The target was Endonuclease-8 from Actinomycetes, possibly just one domain of it: MRLDAAIGKLRLAAVPEGHSIHRLAARHAELFAGDKVHAASPQGRFAEGAARLAGTVLEGTEAYGKHLLHHYAGELTLHVHLGLYGKFADGPGEPPPPVGQVRLRLTSDLHWLDLRGPTACELLTPPEVAALRERLGPTRCAPTPTRPGRTPGSPAARRRSRRCCWTSPWWPARG

The starting binder was a nanobody, numbered here sequentially along the chain: QVQLQESGGGLVQAGGSLRLSCAASGNSYSLAKMGWYRQAPGKEREFVAAITRGGSTSYADSVKGRFTISRDNAKNTVYLQMNSLKPEDTAVYYCASLAVFYWGQGTQVTVSS

A model of the two together, with the target as the first chain:
């Protein structure tokens, strides 16, 4: 009996190739932006965060290096860092039973999204997002600098010189 | 990287129509989902409409049937056709890239009764 081919095919199908956080951000915006979401934490480890997200509108997403941000109404930002083993799955219609360690399940009328195994899954306020960006540095420079271009310069100069970070006039949620 | 230029705002009488335009530039993922948001005086910003590169649309309940979002992928331009306008549609309307969290400067729409 030949089991080797089945095992090999199953492994290839389970690992998405070439994904980037930018493509995930774009995909999640396509699926959910402009919609109110239902949110839950089937495994329980993000139950309080999911409760705060439930019923809010996803206003947009972005990638900041290898970090994914979802920006929701009410000045709530979901920050996800997948690490080596974290992954998303999504699909149309009703989600499957939440088998395994689902940290966060988002649903809308049309789509579902499951997050498993992230190294970070947390809600941030706008100042905390700013602190995250400061800690991480410019995103266009996410590639390791082959030549830092640092004469012994400050980190601020490095961020400025690349202009990798985008900024937007994000308005507060209150009037 | 992303640039959004809005036009088409102005003063219009209730029951009238107005068409907003947003000339956009950016890479393919930043333009994958575009939309319109609005903010009336003293109120929070609210979602109006969104459209994907493939043409899928979504609308806030308050504008369904009256507003139509569309896009021209060759020109990278997004449109909001607003019909049957009401005074409560008065707001600053913002074009947005929903995939990279970027907003334009906004264009004023004022609907007089």
């Amino acid at each position: 009996m030949r089991l080797d081919a089945a095992i090999g095919k199953l492994r290839l199908a389970a690992v998405p190739e070439g994904h980037s956080i930018h493509r995930l951000a774009a995909r999640h915006a396509e699926l959910f932006a402009g919609d109110k979401v239902h949110a839950a934490s089937p495994q329980g480890r993000f139950a309080e965060g999911a409760a705060r997200l439930a019923g809010t509108v996803l206003e947009g997403t972005e990638a900041y290096g290898k970090h994914l941000l979802h920006h929701y109404a009410g000045e709530l930002t979901l920050h996800v860092h997948l690490g080596l083993y974290g992954k998303f799955a999504d699909g149309p219609g009703e989600p499957p039973p939440p088998v395994g360690q689902v940290r966060l399940r988002l649903t809308s009328d049309l789509h579902w999204l499951d997050l498993r195994g992230p190294t970070a899954c947390e809600l941030l306020t706008p100042p905390e997002v700013a602190a995250l960006r400061e800690r991480l540095g410019p995103t266009r420079c996410a590639p390791t600098p082959t030549r830092p271009g640092r004469t012994p310069g400050s980190p601020a100069a490095r961020r400025r010189s690349r202009r990798c970070c985008w900024t937007s006039p994000w308005w507060p949620a209150r009037g | 990287q992303v640039q959004l230029q809005e036009s088409g705002g102005g003063l219009v009488q209730a029951g009238g129509s107005l068409r907003l335009s947003c000339a956009a530039s950016g890479n393919s993922y930043s333009l994958a989902k575009m939309g319109w948001y609005r903010q009336a005086p003293g109120k929070e910003r609210e979602f109006v409409a969104a459209i994907t590169r493939g043409g899928s649309t979504s609308y806030a309940d308050s504008v369904k049937g009256r507003f139509t979002i569309s896009r021209d992928n060759a020109k990278n331009t997004v449109y909001l056709q607003m019909n049957s306008l009401k005074p409560e549609d008065t707001a600053v309307y913002y074009c947005a890239s929903l995939a990279v969290f970027y907003w334009g400067q906004g264009t004023q729409v004022t609907v007089s009764s």

The site comprised a helical face of the target (H22 to F32), the turn through A33 into the G34 strand, a strand from E59 to E62 with H71 nearby, and a loop bearing W170 and W171. At the start, the binder's CDR1 lay against the helix, CDR3 made backbone hydrogen bonds with target T61, and framework residues met target E59 and the tryptophans. Every structure and outcome here was computed, and no binding was measured.

## Step 1: A32I

A32I in CDR1 ranked far higher than the starting design and became the template. The alanine had made no lasting contact, whereas isoleucine reached target E30, probably covering the nonpolar stem of that side chain. Elsewhere, binder S58 gained a hydrogen bond to target D35, while binder T52 largely let go of E30.

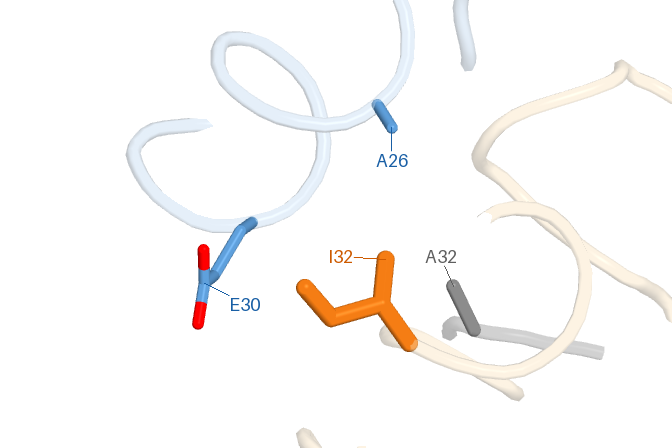
A32I beside target A26 and E30, with the old side chain gray, the new one orange and target residues blue. In every panel, a dashed line is a polar contact in that particular model; some don't hold up in repeat predictions, and the text doesn't count them.

## Step 2: T52I

T52I in CDR2 made the nanobody much less likely to bind, by the model. Threonine had only grazed target E30, and isoleucine leaned against it, but the binder moved and its S58 lost both target G34 and the hydrogen bond to D35. The added contact apparently came at the expense of that neighboring anchor.

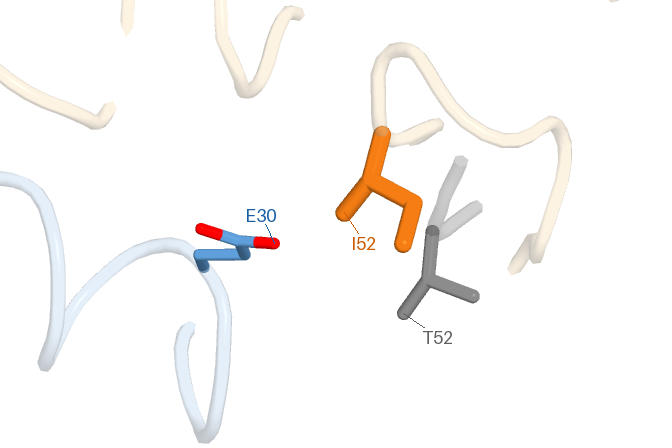
T52I with target E30.

## Step 3: L98N

L98N in CDR3 ranked far below the template. Leucine had rested on target A33 while its backbone hydrogen-bonded to T61. With asparagine, the complex could not be placed reliably, perhaps because a polar amide is a poor partner for an alanine methyl group.

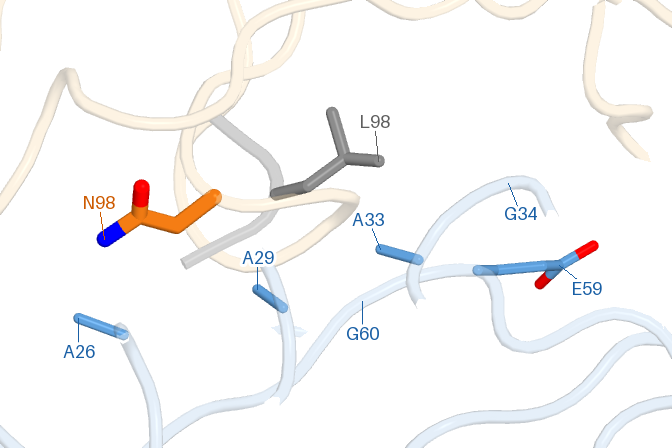
L98N overlaid on the template's pose, near target A33, G34 and E59.

## Step 4: S56I

S56I in CDR2 was expected to enhance affinity, and it joined A32I in the template. Neither serine nor isoleucine touched the target consistently, and the only other difference was that binder W103 left target P172. The contacts did not explain the gain.

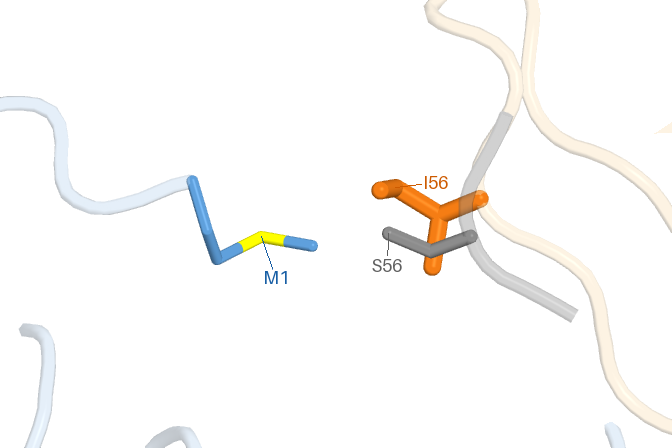
S56I with target M1.

## Step 5: F101I

With F101I in CDR3, the design ranked much lower. The phenylalanine had spread across target E59, G60, E62, H71 and W171, with its backbone bonded to T61. Isoleucine gave no dependable binding geometry, suggesting that a short, branched side chain could not replace a flat ring over this broad patch.

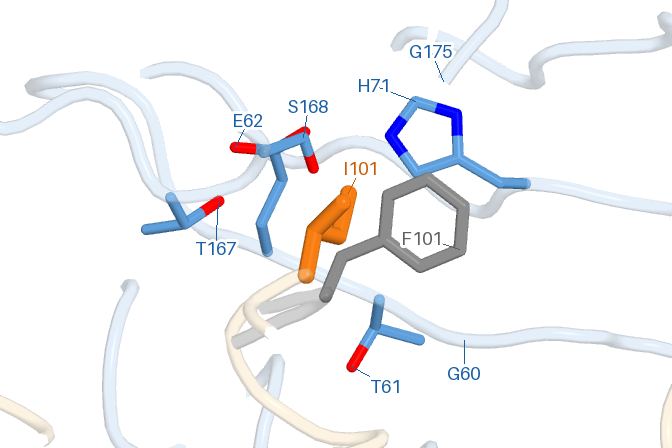
F101I superimposed on the template's pose, with target G60, T61, E62 and H71.

## Step 6: I32M

I32M was predicted to reduce affinity. In the current template, binder I32 touched both A26 and E30, a turn apart on the target helix, and methionine kept only E30. The compact branched shape probably bridged the two better than a flexible, unbranched chain did.

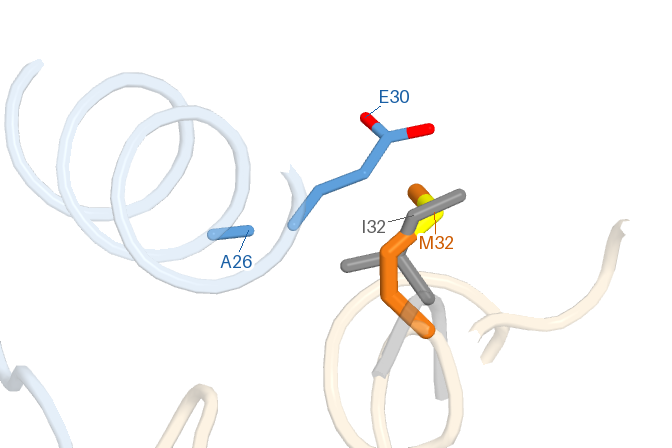
I32M against target A26 and E30.

## Step 7: I32P

I32P left the binder far less likely to bind, by the model. The isoleucine's contacts with target A26 and E30 gave way to an uncertain placement of the whole nanobody. Proline has little reach and restricts the backbone, so it may have both uncovered the helix and distorted CDR1.

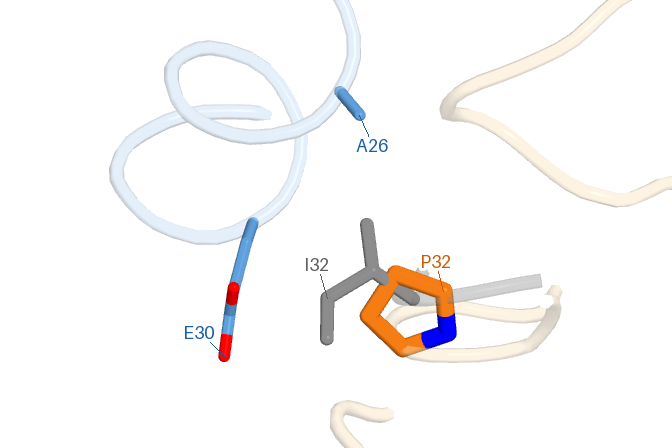
I32P near target A26 and E30.

## Step 8: F101L

F101L ranked far lower than the template. Leucine branches at the same carbon as phenylalanine, yet it too yielded no trustworthy complex. Hydrophobicity alone seemed insufficient over target G60 and H71, which pointed to the ring's area and flatness.

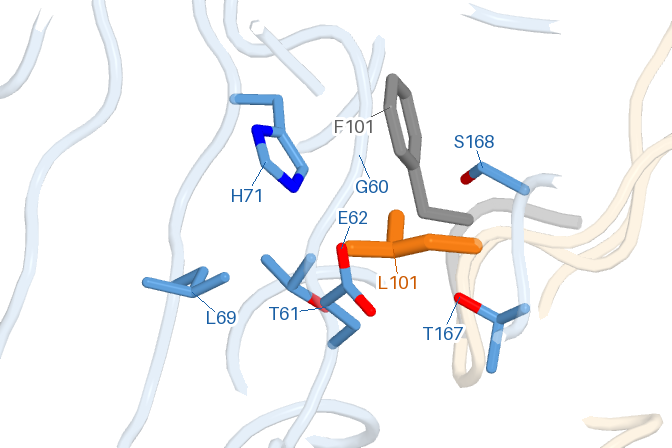
F101L laid onto the template's pose, among target G60, T61, E62 and H71.

## Step 9: Y29E

Y29E in CDR1 made the design more likely to bind, by the model, and was carried forward with A32I and S56I. Tyrosine had lain against target H22 and A26, while glutamate touched R23 and A26. The binder also repositioned, bringing its L98 onto target E59. A negative charge near arginine may have helped, although no salt bridge was seen.

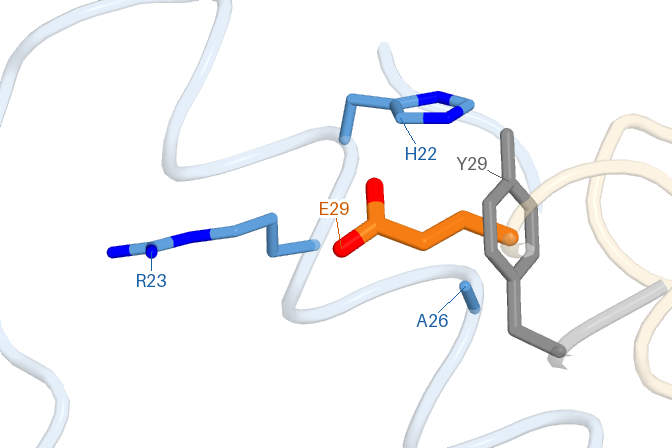
Y29E alongside target H22, R23 and A26.

## Step 10: L98G

L98G was expected to reduce affinity sharply. Glycine removed the side chain that now spanned target A33 and E59, and no convincing arrangement emerged. It probably left a gap there, and may have loosened the stretch of CDR3 backbone that paired with target T61.

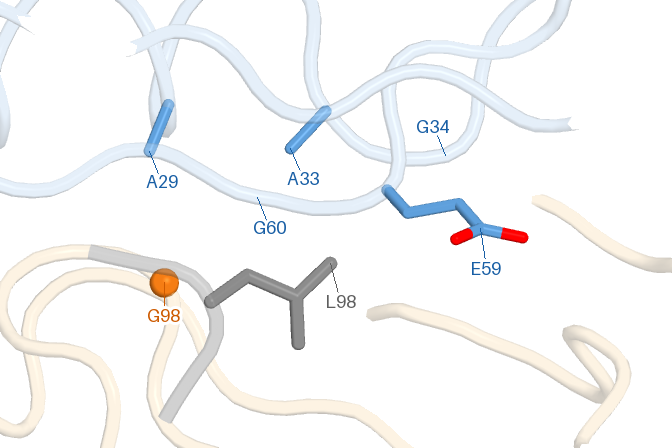
L98G placed on the template's pose, with target A33, G34 and E59.

## Step 11: L98F

L98F ranked about level with the template, so leucine stayed. Phenylalanine preserved the contact with target A33 and the backbone bond to T61 but lost E59. The binder settled differently, moving its E44 away from the like-charged target E75. The position evidently accepted a somewhat larger hydrophobic group, without net benefit.

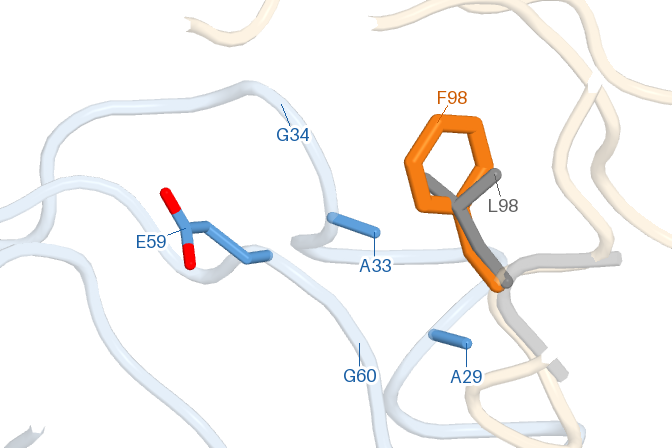
L98F with target A33, G34 and E59.

## Step 12: F101M

F101M was much less likely to bind, by the model. Methionine still reached target G60 and H71 and touched T61 and P169, but it lost E59, E62 and the backbone bond to T61. The salt bridge from binder R45 to target E59 also broke. Like the other nonaromatic replacements, it seemed unable to hold CDR3 against the strand as the ring did.

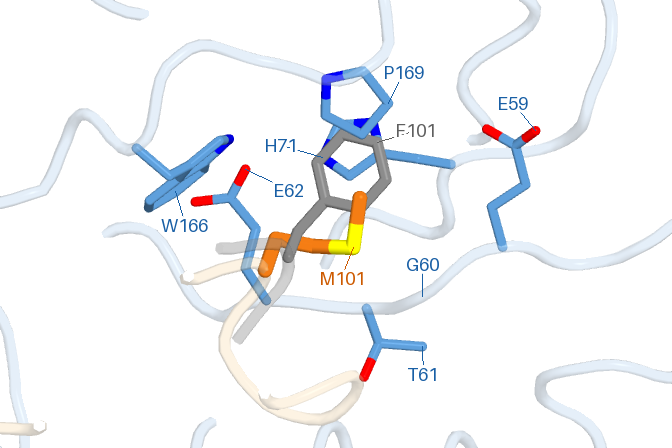
F101M among target E59, G60, T61, E62, H71 and P169.

## Step 13: K33R

For K33R in CDR1, the predicted loss of affinity was large. Lysine had hydrogen-bonded to the backbone of target A29, E30 and A33, where the helix ends. Arginine touched the same residues but lost the bond to A29, and the binder shifted. A compact ammonium group probably fitted this cluster of carbonyls better than a broad, planar guanidinium.

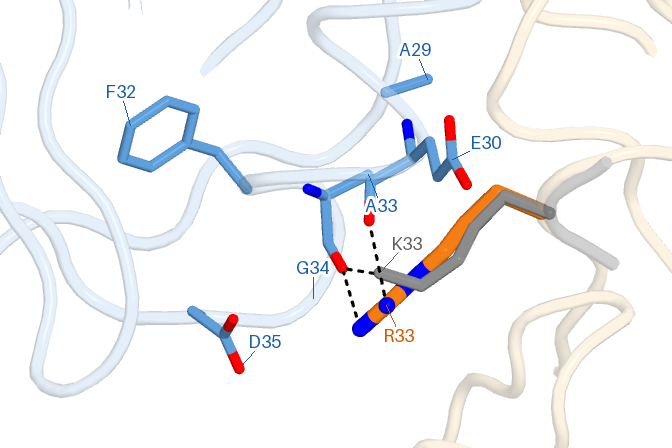
K33R beside target A29, E30 and A33.

## Step 14: S58Y

S58Y in CDR2 dropped far down the ranking. Serine had sat against target G34 and hydrogen-bonded to D35. Tyrosine merely lay on D35, with the nanobody displaced and its K33 no longer nestled against target A29. Its hydroxyl was presumably too far from the backbone to take over the serine's role.

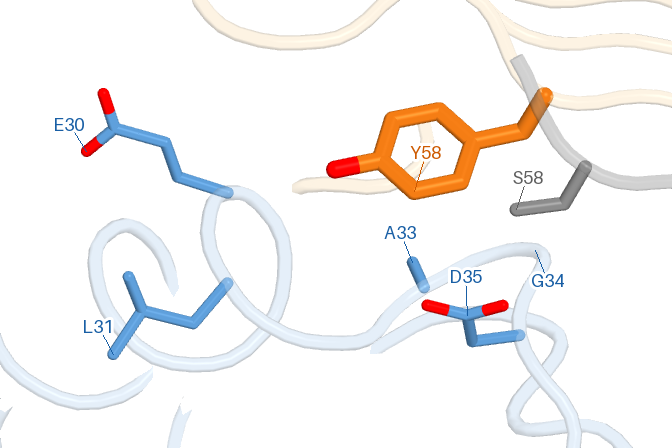
S58Y with target G34 and D35.

## Step 15: L98W

L98W was expected to weaken binding greatly. Where leucine had fitted between target A33 and E59, tryptophan produced no well-defined complex. Since phenylalanine had been tolerated, the larger indole probably exceeded the available space.

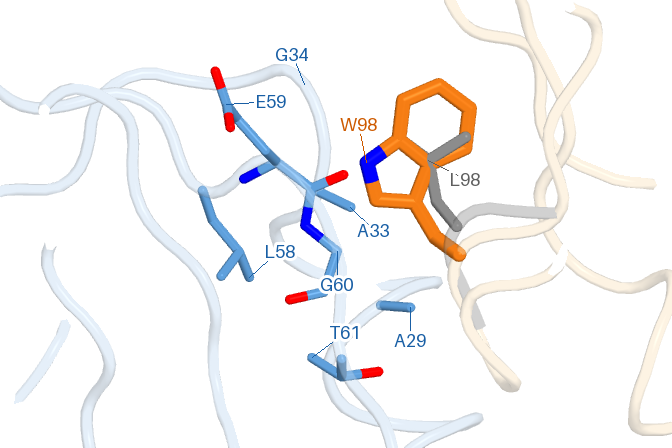
L98W overlaid on the template's pose, near target A33, E59 and T61.

## Step 16: L98E

L98E ranked far beneath the template. This variant also lacked a reliable docked position. Glutamate would have put a negative charge where leucine touched target A33 and E59, so the likely costs were burying a carboxylate and repelling the target's own.

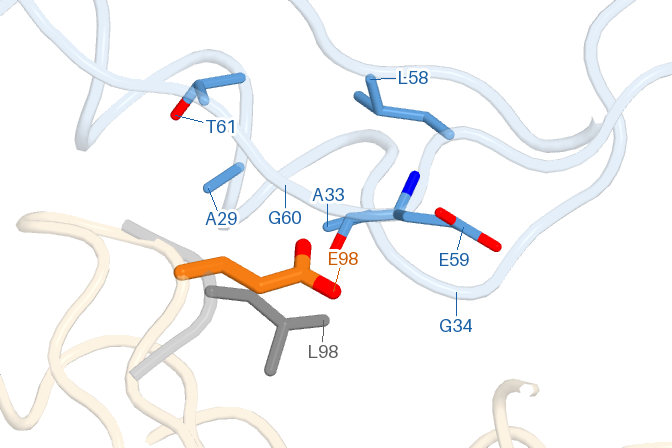
L98E superimposed on the template's pose, with target A33, E59 and T61.

## Step 17: S58D

By the model, S58D made binding much less likely. Aspartate kept the serine's contact with target G34, but replaced the hydrogen bond to D35 with a close approach of negative charges. Together with the tyrosine result, this suggested that the position needed a hydrogen-bond donor as well as small size.

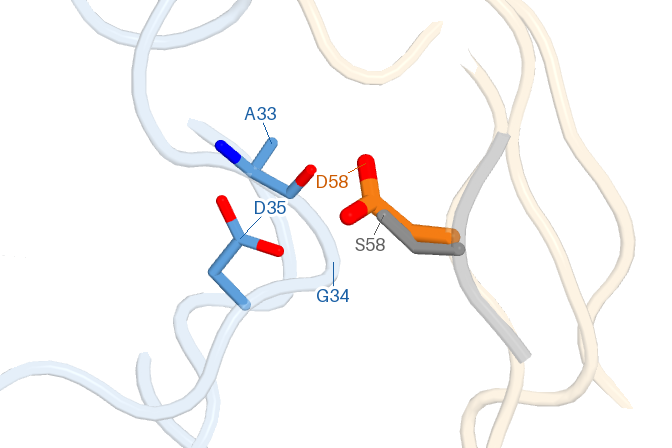
S58D next to target A33, G34 and D35.

## Step 18: S30R

S30R in CDR1 ranked much lower. Neither side chain made a persistent target contact, yet the nanobody moved, separating its S58 from target G34 and its L98 from target E59. The contacts did not reveal why this mutation disturbed the interface.

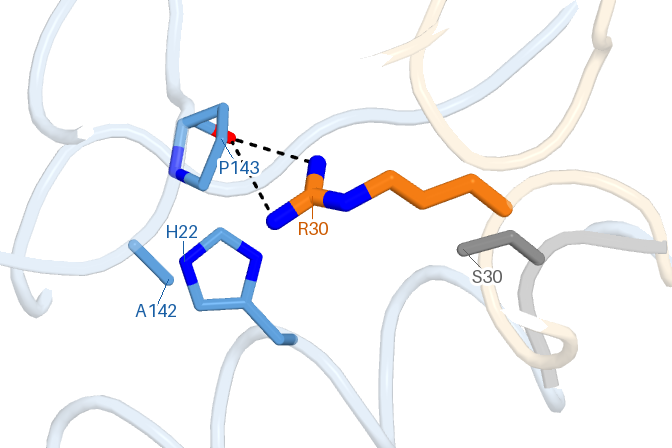
S30R with target H22, A142 and P143.

## The final design

The best design overall carried Y29E, A32I and S56I. It ranked far above the start, and its interface was predicted with confidence.

Its sequence was: QVQLQESGGGLVQAGGSLRLSCAASGNSESLIKMGWYRQAPGKEREFVAAITRGGITSYADSVKGRFTISRDNAKNTVYLQMNSLKPEDTAVYYCASLAVFYWGQGTQVTVSS

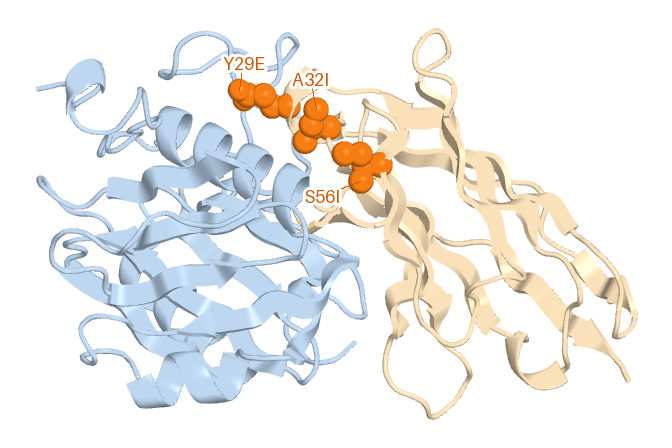
The final complex, with the target pale blue, the binder pale orange, and the side chains of Y29E, A32I and S56I as orange spheres.

## What this target wants

Along the target helix, the predictions favored a branched hydrophobic residue at binder position 32 to span A26 and E30, lysine at 33 for the carbonyls at the helix end, and glutamate over tyrosine at 29, near R23. In CDR2, they favored a small hydrogen-bond donor at 58 facing target D35 and, for unclear reasons, isoleucine at 56.

In CDR3, which paired its backbone with target T61, they favored leucine or phenylalanine at 98 against A33, and the phenylalanine ring at 101 over G60 and H71. Binder Y37 and R45 at target E59, and Y94 and W103 at the target tryptophans, supported the interface but were never varied.

The predictions argued against glycine, polar residues or tryptophan at binder position 98, aliphatic chains at 101, methionine or proline at 32, arginine at 30 or 33, isoleucine at 52, and bulk or negative charge at 58.